Engineer: The target is an inclusion body protein from Burkholderia, possibly just one domain of it: MIPGDTGPLGRNDSRLFAGLSPGDQLRLRETALALRAEASVLFIRFALKDAGIVAPIEPEVRDAATPVPSDDDLLHPQCRPMPDHYWRSDVLAAGATTCTADFAVLDRDGAVSGYFRWETSIEIAGGGADS

The starting design is a 68-residue minibinder: SKYAEITITPDGFTVKIDGKEKSRHKLTPIPATEEMIDNLLDLFEEAVKDGDEDKVKAIASVLLDMLQ

The predicted pose of the binder on its target:
């Protein structure tokens, strides 16, 4: 067991998000495996303590043209549509909330290595009244 | 508008705003739960509709692990 790393003072720094304002976004990405060689992350569930500060987290898919070399086209790389998958939450108001994400980690063979929870405080600074 | 990009890896997570990494944190192990299964079934249906073979395989693997 590894004590100390996850104590009460080990919670996320809420100032991480202080630069965001209403109209901005959060984007949560499942790990794009670097070359998809070692492990992957699959988001399973999200929870928000207050969905009035940031919106419920929803999947979003964008088609993007990406230059992709291939063995058959080493001299002629081509742009191919590749889905850009992420989870989106819009910033709605100044205030504080907590976001929780549950996810699975899979190894390179696709077998489940474990289930984990990520939790962070999200604090959106008020900007209008004080400036 | 701008966005914060949150990336979760097996070793932890990072938050990037304007391309700058702000933080790295540890992850908490949890058991599988019924809520996770319910959400996975929804995600499976969507991955099938999208034709995302890699995601279909990943979700199927997770469902098999949870239900057995």
């Amino acid at each position: 067991m590894i004590p100390g790393d996850t104590g009460p003072l080990g919670r996320n720094d809420s100032r991480l998000f202080a630069g965001l304002s209403p109209g901005d976004q959060l984007r949560l990405r499942e790990t794009a495996l670097a070359l998809r060689a070692e492990a992957s992350v699959l988001f399973i569930r999200f929870a928000l303590k207050d969905a009035g500060i940031v919106a419920p987290i929803e999947p979003e898919v964008r088609d993007a043209a990406t230059p992709v070399p291939s063995d058959d086209d080493l001299l002629h790389p081509q742009c191919r549509p590749m889905p850009d998958h992420y989870w989106r939450s819009d910033v709605l108001a100044a205030g504080a909330t907590t976001c929780t994400a549950d996810f699975a980690v899979l190894d390179r063979d696709g077998a489940v290595s474990g289930y984990f929870r990520w939790e962070t405080s999200i604090e959106i600074a008020g900007g209008g009244a004080d400036s | 508008s701008k966005y914060a990009e949150i990336t979760i890896t097996p070793d932890g997570f990072t938050v990037k705003i304007d391309g700058k990494e702000k933080s790295r944190h540890k992850l908490t192990p949890i058991p599988a739960t019924e809520e996770m299964i319910d959400n996975l079934l929804d995600l499976f249906e969507e991955a099938v509709k999208d034709g995302d073979e890699d995601k279909v395989k990943a979700i199927a693997s997770v469902l098999l692990d949870m239900l057995q």

Where does it sit?

Analyst: Its first strand pairs with target Q25 to R29, near F17 and W118. A loop follows target Y115 to R117, and its helices cover target L42, I44 and Y115. All structures and outcomes here are model predictions, untested by experiment.

Engineer: Binder A32 packs on target Y115, and binder N39 on target I44 and R45. Is A32F/N39Q enhancing, neutral or detrimental?

Analyst: Detrimental to predicted affinity. Both keep their partners, while binder M36 loses target Y115. The extra bulk may disturb nearby packing, but neither substitution can be singled out.

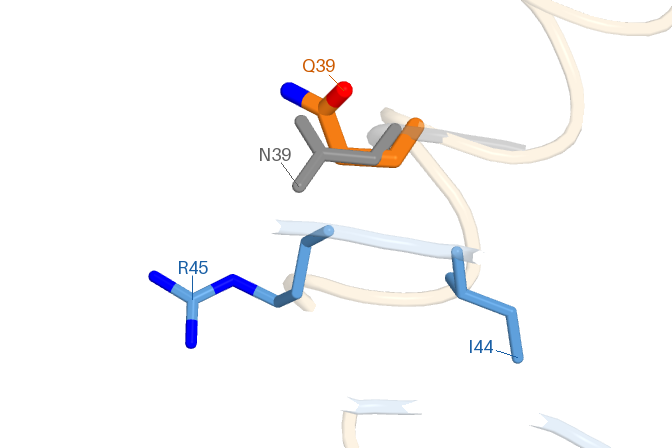
N39Q beside target I44 and R45, with the old side chain gray, the new one orange and the target's residues blue. Throughout, dashed lines are the polar contacts of just the one model drawn; the text counts only contacts that most of the models share.

Engineer: Binder H25 touches target N12, and binder T28 pairs backbones with target R117. What is the verdict on H25F/T28I?

Analyst: Neutral; predicted binding is flat. F25 moves to target L16, and I28 keeps the pairing, which needs no particular side chain.

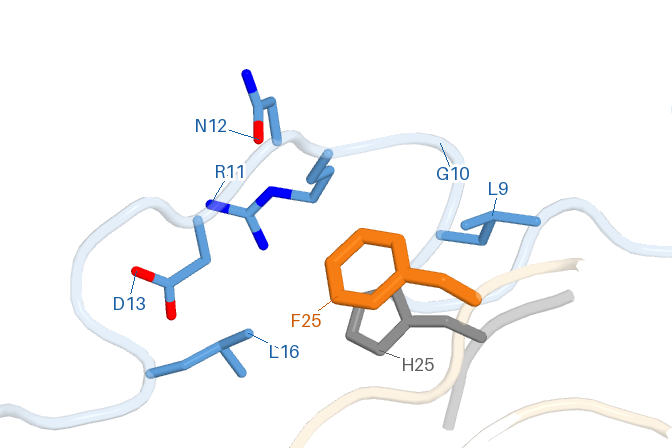
H25F near target N12, D13 and L16.

Engineer: Binder S23 rests on target L16, and binder D52 grazes target H85. Does S23L/D52E undermine the baseline, our best design so far?

Analyst: No, it is predicted to keep pace. The longer E52 packs on target H85, but L23 only brushes target D5 and L9, perhaps an even trade.

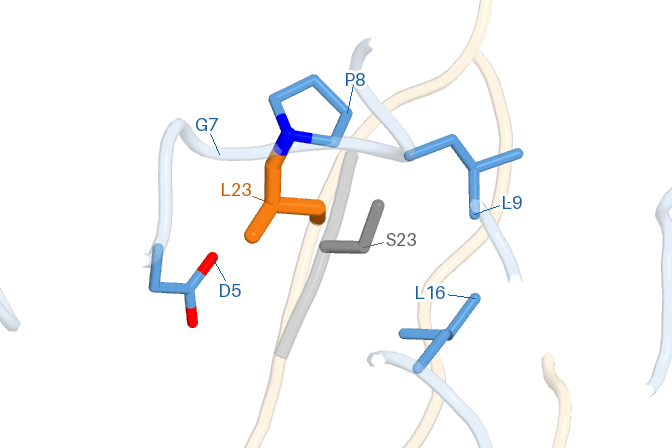
S23L near target D5, L9 and L16.

Engineer: Binder A32 meets target Y115, and binder V62 meets target A104, L106, V112 and Y115. What does A32P/V62I do to affinity?

Analyst: It raises predicted affinity, making this the baseline. P32 stays on target Y115. I62 adds target L42, and its backbone hydrogen-bonds to target Y115. Proline may stiffen the loop and isoleucine may fill the hydrophobic patch, but their shares are unknown.

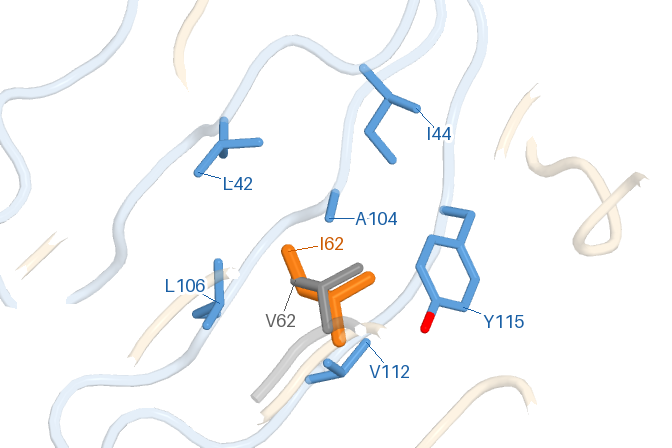
V62I among target L42, A104, L106, V112 and Y115.

Engineer: Binder R24 forms a salt bridge with target D13, and binder L27 packs on target F103, F116 and W118. Is binding better after R24L/L27Q?

Analyst: Not better; it is predicted to be about unchanged. L24 swaps the bridge for packing on target L16, and Q27 keeps only target F103. The contacts don't explain why these losses cost so little.

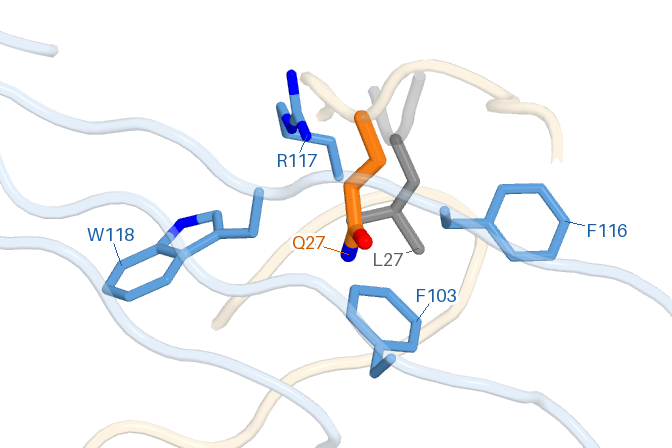
L27Q beside target F103, F116 and W118.

Engineer: Binder I62 fills that hydrophobic patch, and binder M66 touches target Y115. Label I62Y/M66F as gain, loss or neutral.

Analyst: A large predicted loss. The binder can no longer be placed with confidence, so new contacts are unknown. The aromatic rings may together be too bulky here.

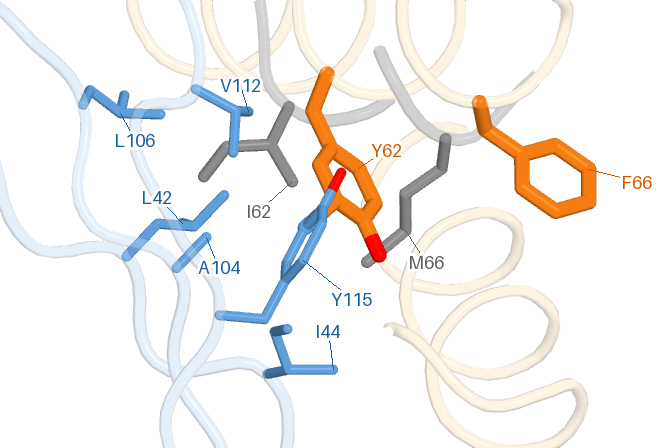
I62Y/M66F with target L42, L106, V112 and Y115.

Engineer: Binder A4 packs on target F17 and L20, and binder I6 on target F17, L28 and W118. How would you classify A4Q/I6Y?

Analyst: Neutral, as modelled. Q4 loses target F17. Y6 trades target W118 for L16 and L26, and hydrogen-bonds to the L16 backbone. Strand pairing survives, which may cushion the changes.

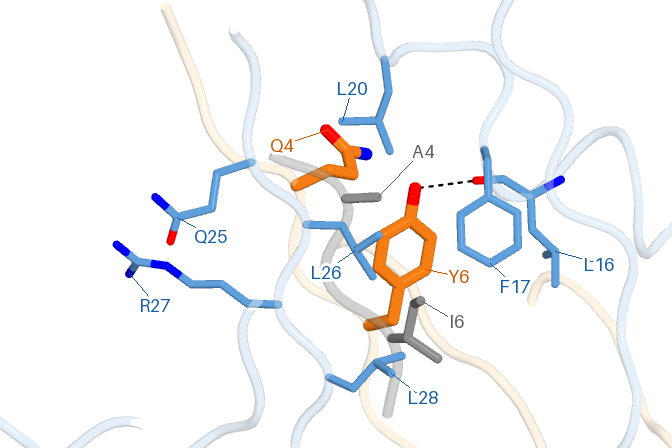
A4Q/I6Y with target L16, F17, L20, L26 and L28.

Engineer: Binder I6 has those same partners, while binder K22 touches target L16 and hydrogen-bonds to the target's R15 backbone. Your verdict on I6V/K22Y?

Analyst: Favourable; predicted binding goes up, and this becomes the baseline. V6 keeps isoleucine's partners, Y22 lies against target G7, P8 and L16, and binder I8 gains backbone pairing with target T31. The ring's broader packing may help, though the smaller valine could also let the strand settle.

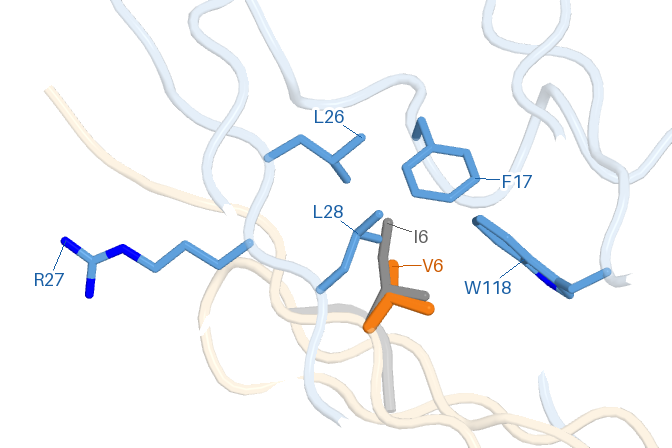
I6V beside target F17, L28 and W118.

Engineer: Binder H25 now hydrogen-bonds through its backbone to target D5, and binder I30 packs on target D102 and Y115 to R117. Does H25F/I30V undermine the baseline?

Analyst: Yes, predicted binding weakens. F25 finds no lasting contact, and V30 loses target D102. H25F was tolerated in an earlier design, so any cost may depend on its changed surroundings.

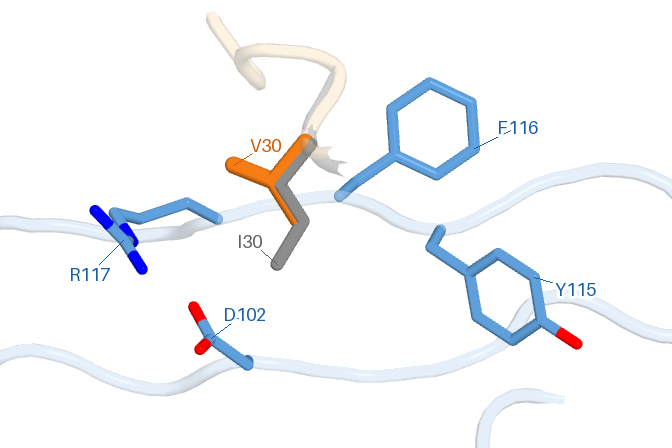
I30V beside target D102, Y115, F116 and R117.

Engineer: With binder I30 placed as before and binder N39 on target I44 and R45, what does I30V/N39S do?

Analyst: It leaves predicted affinity about where it was. V30 again loses target D102, and S39 loses target R45. Both contacts seem dispensable, which points toward H25F in the previous design.

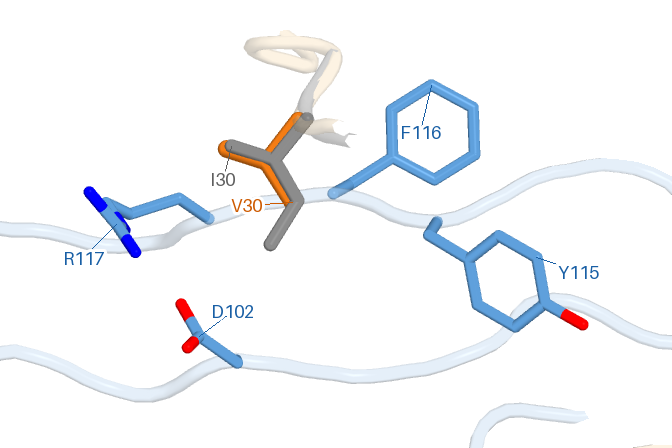
I30V with target D102 and Y115 to R117.

Engineer: Binder N39 meets target I44 and R45, and binder S61 hydrogen-bonds to the target's G110 backbone. Is binding better after N39S/S61R?

Analyst: No, much the same in the prediction. S39 keeps only target I44, and R61 packs on target G110 instead of bonding to it, perhaps compensating.

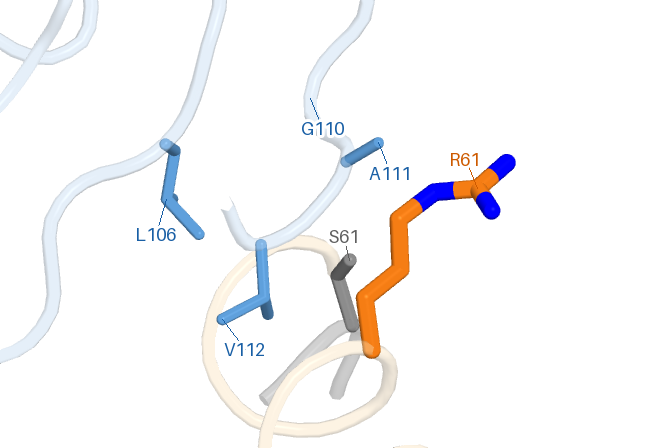
S61R near target L106, G110 and V112.

Engineer: Binder Y22 covers target G7, P8 and L16, and binder T28 pairs with target R117. Is Y22I/T28Q a gain, a loss or neutral?

Analyst: A predicted loss. Q28 keeps the pairing, but I22 only skims target L16. Since position 28 accepted isoleucine earlier, the missing ring is the likelier cause.

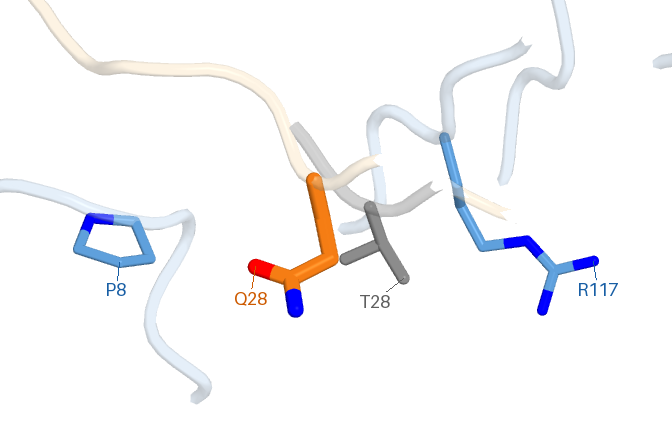
T28Q with target P8 and R117.

Engineer: Binder Y3 lies on target Q25 and R27, and binder A4 on target F17 and L20. How do you classify Y3L/A4L?

Analyst: Detrimental, by prediction. Both keep their partners and L4 adds target L26, yet binder V6 and V15 lose target F17. Branched leucine may crowd its neighbours, although glutamine was tolerated at 4, and losing the Y3 ring could matter too.

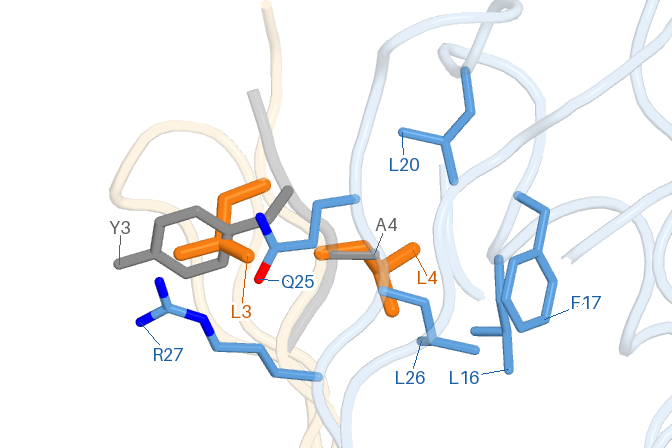
Y3L/A4L with target F17, L20 and Q25 to R27.

Engineer: Binder F13 touches target W118, and binder I62 spans the patch from target L42 to Y115. What verdict does F13Y/I62V get?

Analyst: Neutral; computed binding is flat. Y13 keeps target W118 and hydrogen-bonds to target D13, while V62 loses target L42. These may cancel, or the earlier gain may owe more to A32P.

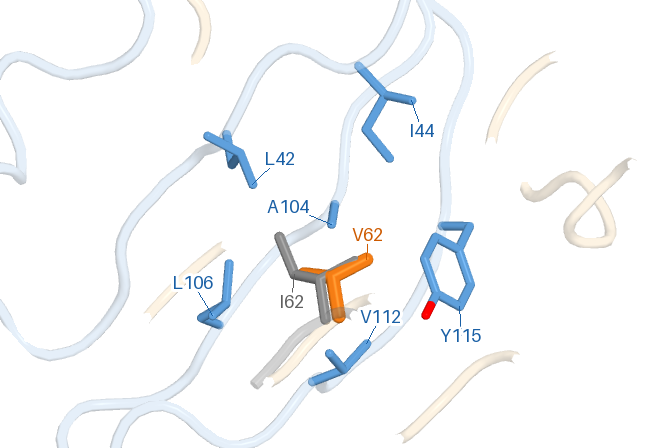
I62V among target L42, A104, L106, V112 and Y115.

Engineer: Binder F13 sits on target W118, and binder M66 on target Y115. Does F13M/M66L undermine the baseline?

Analyst: Yes, it is predicted to. Both keep their partners, though binder I17 loses target G19 and L20. An aromatic ring may suit the tryptophan better, but M66L could equally be responsible.

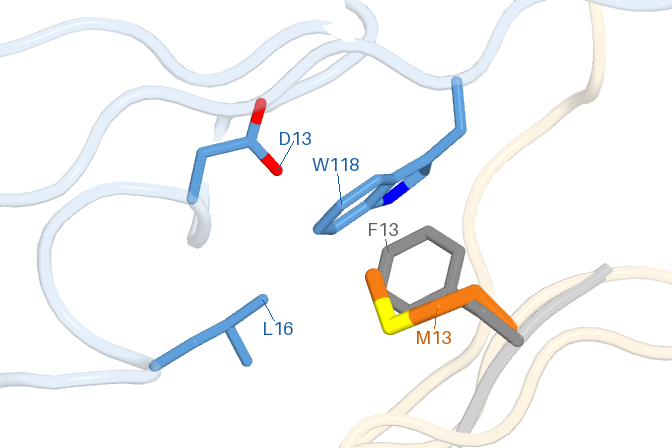
F13M near target D13, L16 and W118.

Engineer: Binder I17 packs on target G19 and L20, and binder T28 pairs with target R117. What does I17A/T28S do to affinity?

Analyst: Little, according to the prediction. A17 just brushes target L16, and S28 keeps the pairing, so neither original side chain seems essential.

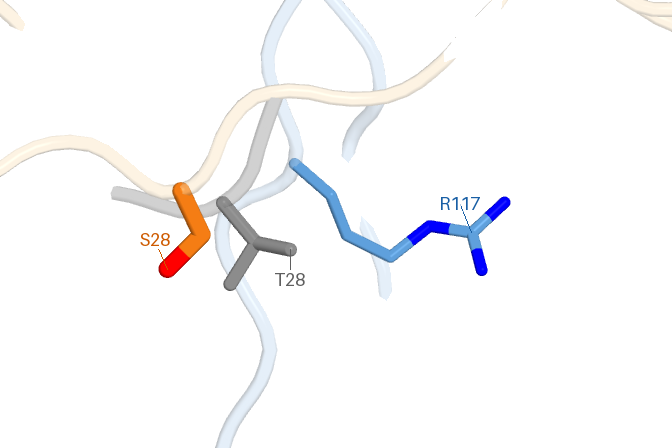
T28S beside target R117.

Engineer: Which design comes out best?

Analyst: The one carrying I6V/K22Y/A32P/V62I, with a confidently modelled interface and far better predicted binding than the start: SKYAEVTITPDGFTVKIDGKEYSRHKLTPIPPTEEMIDNLLDLFEEAVKDGDEDKVKAIASILLDMLQ

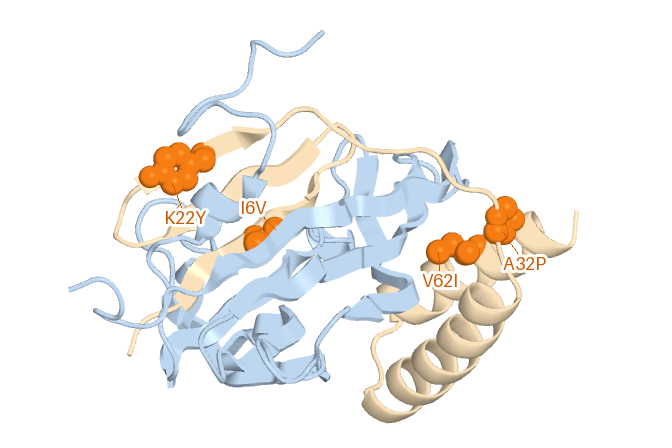
The final complex, with the target pale blue, the binder pale orange and side chains that differ from the start as orange spheres.

Engineer: So what does this target want from a binder?

Analyst: The predictions favor backbone pairing, from binder positions 2 to 8 along target Q25 to T31, and from binder 28 and 30 along target R117 and Y115. Hydrophobic binder V6 and I8 cover the face around target F17, F43 and W118, while binder M36, L40 and L43 surround target I44, though of these only position 6 was varied.

They also favor aromatic side chains at binder 22, against target G7, P8 and L16, and probably at binder 13, against target W118. The patch around target L106 and Y115 suits isoleucine or valine at binder 62, with proline at 32 nearby. Binder 17, 28 and 61 look more forgiving.

Above all, they argue against aromatic rings at 62 and 66 together, and more tentatively against A32F/N39Q, Y3L/A4L and replacing H25 in the final design. Because substitutions came in pairs, each single-position preference remains an inference.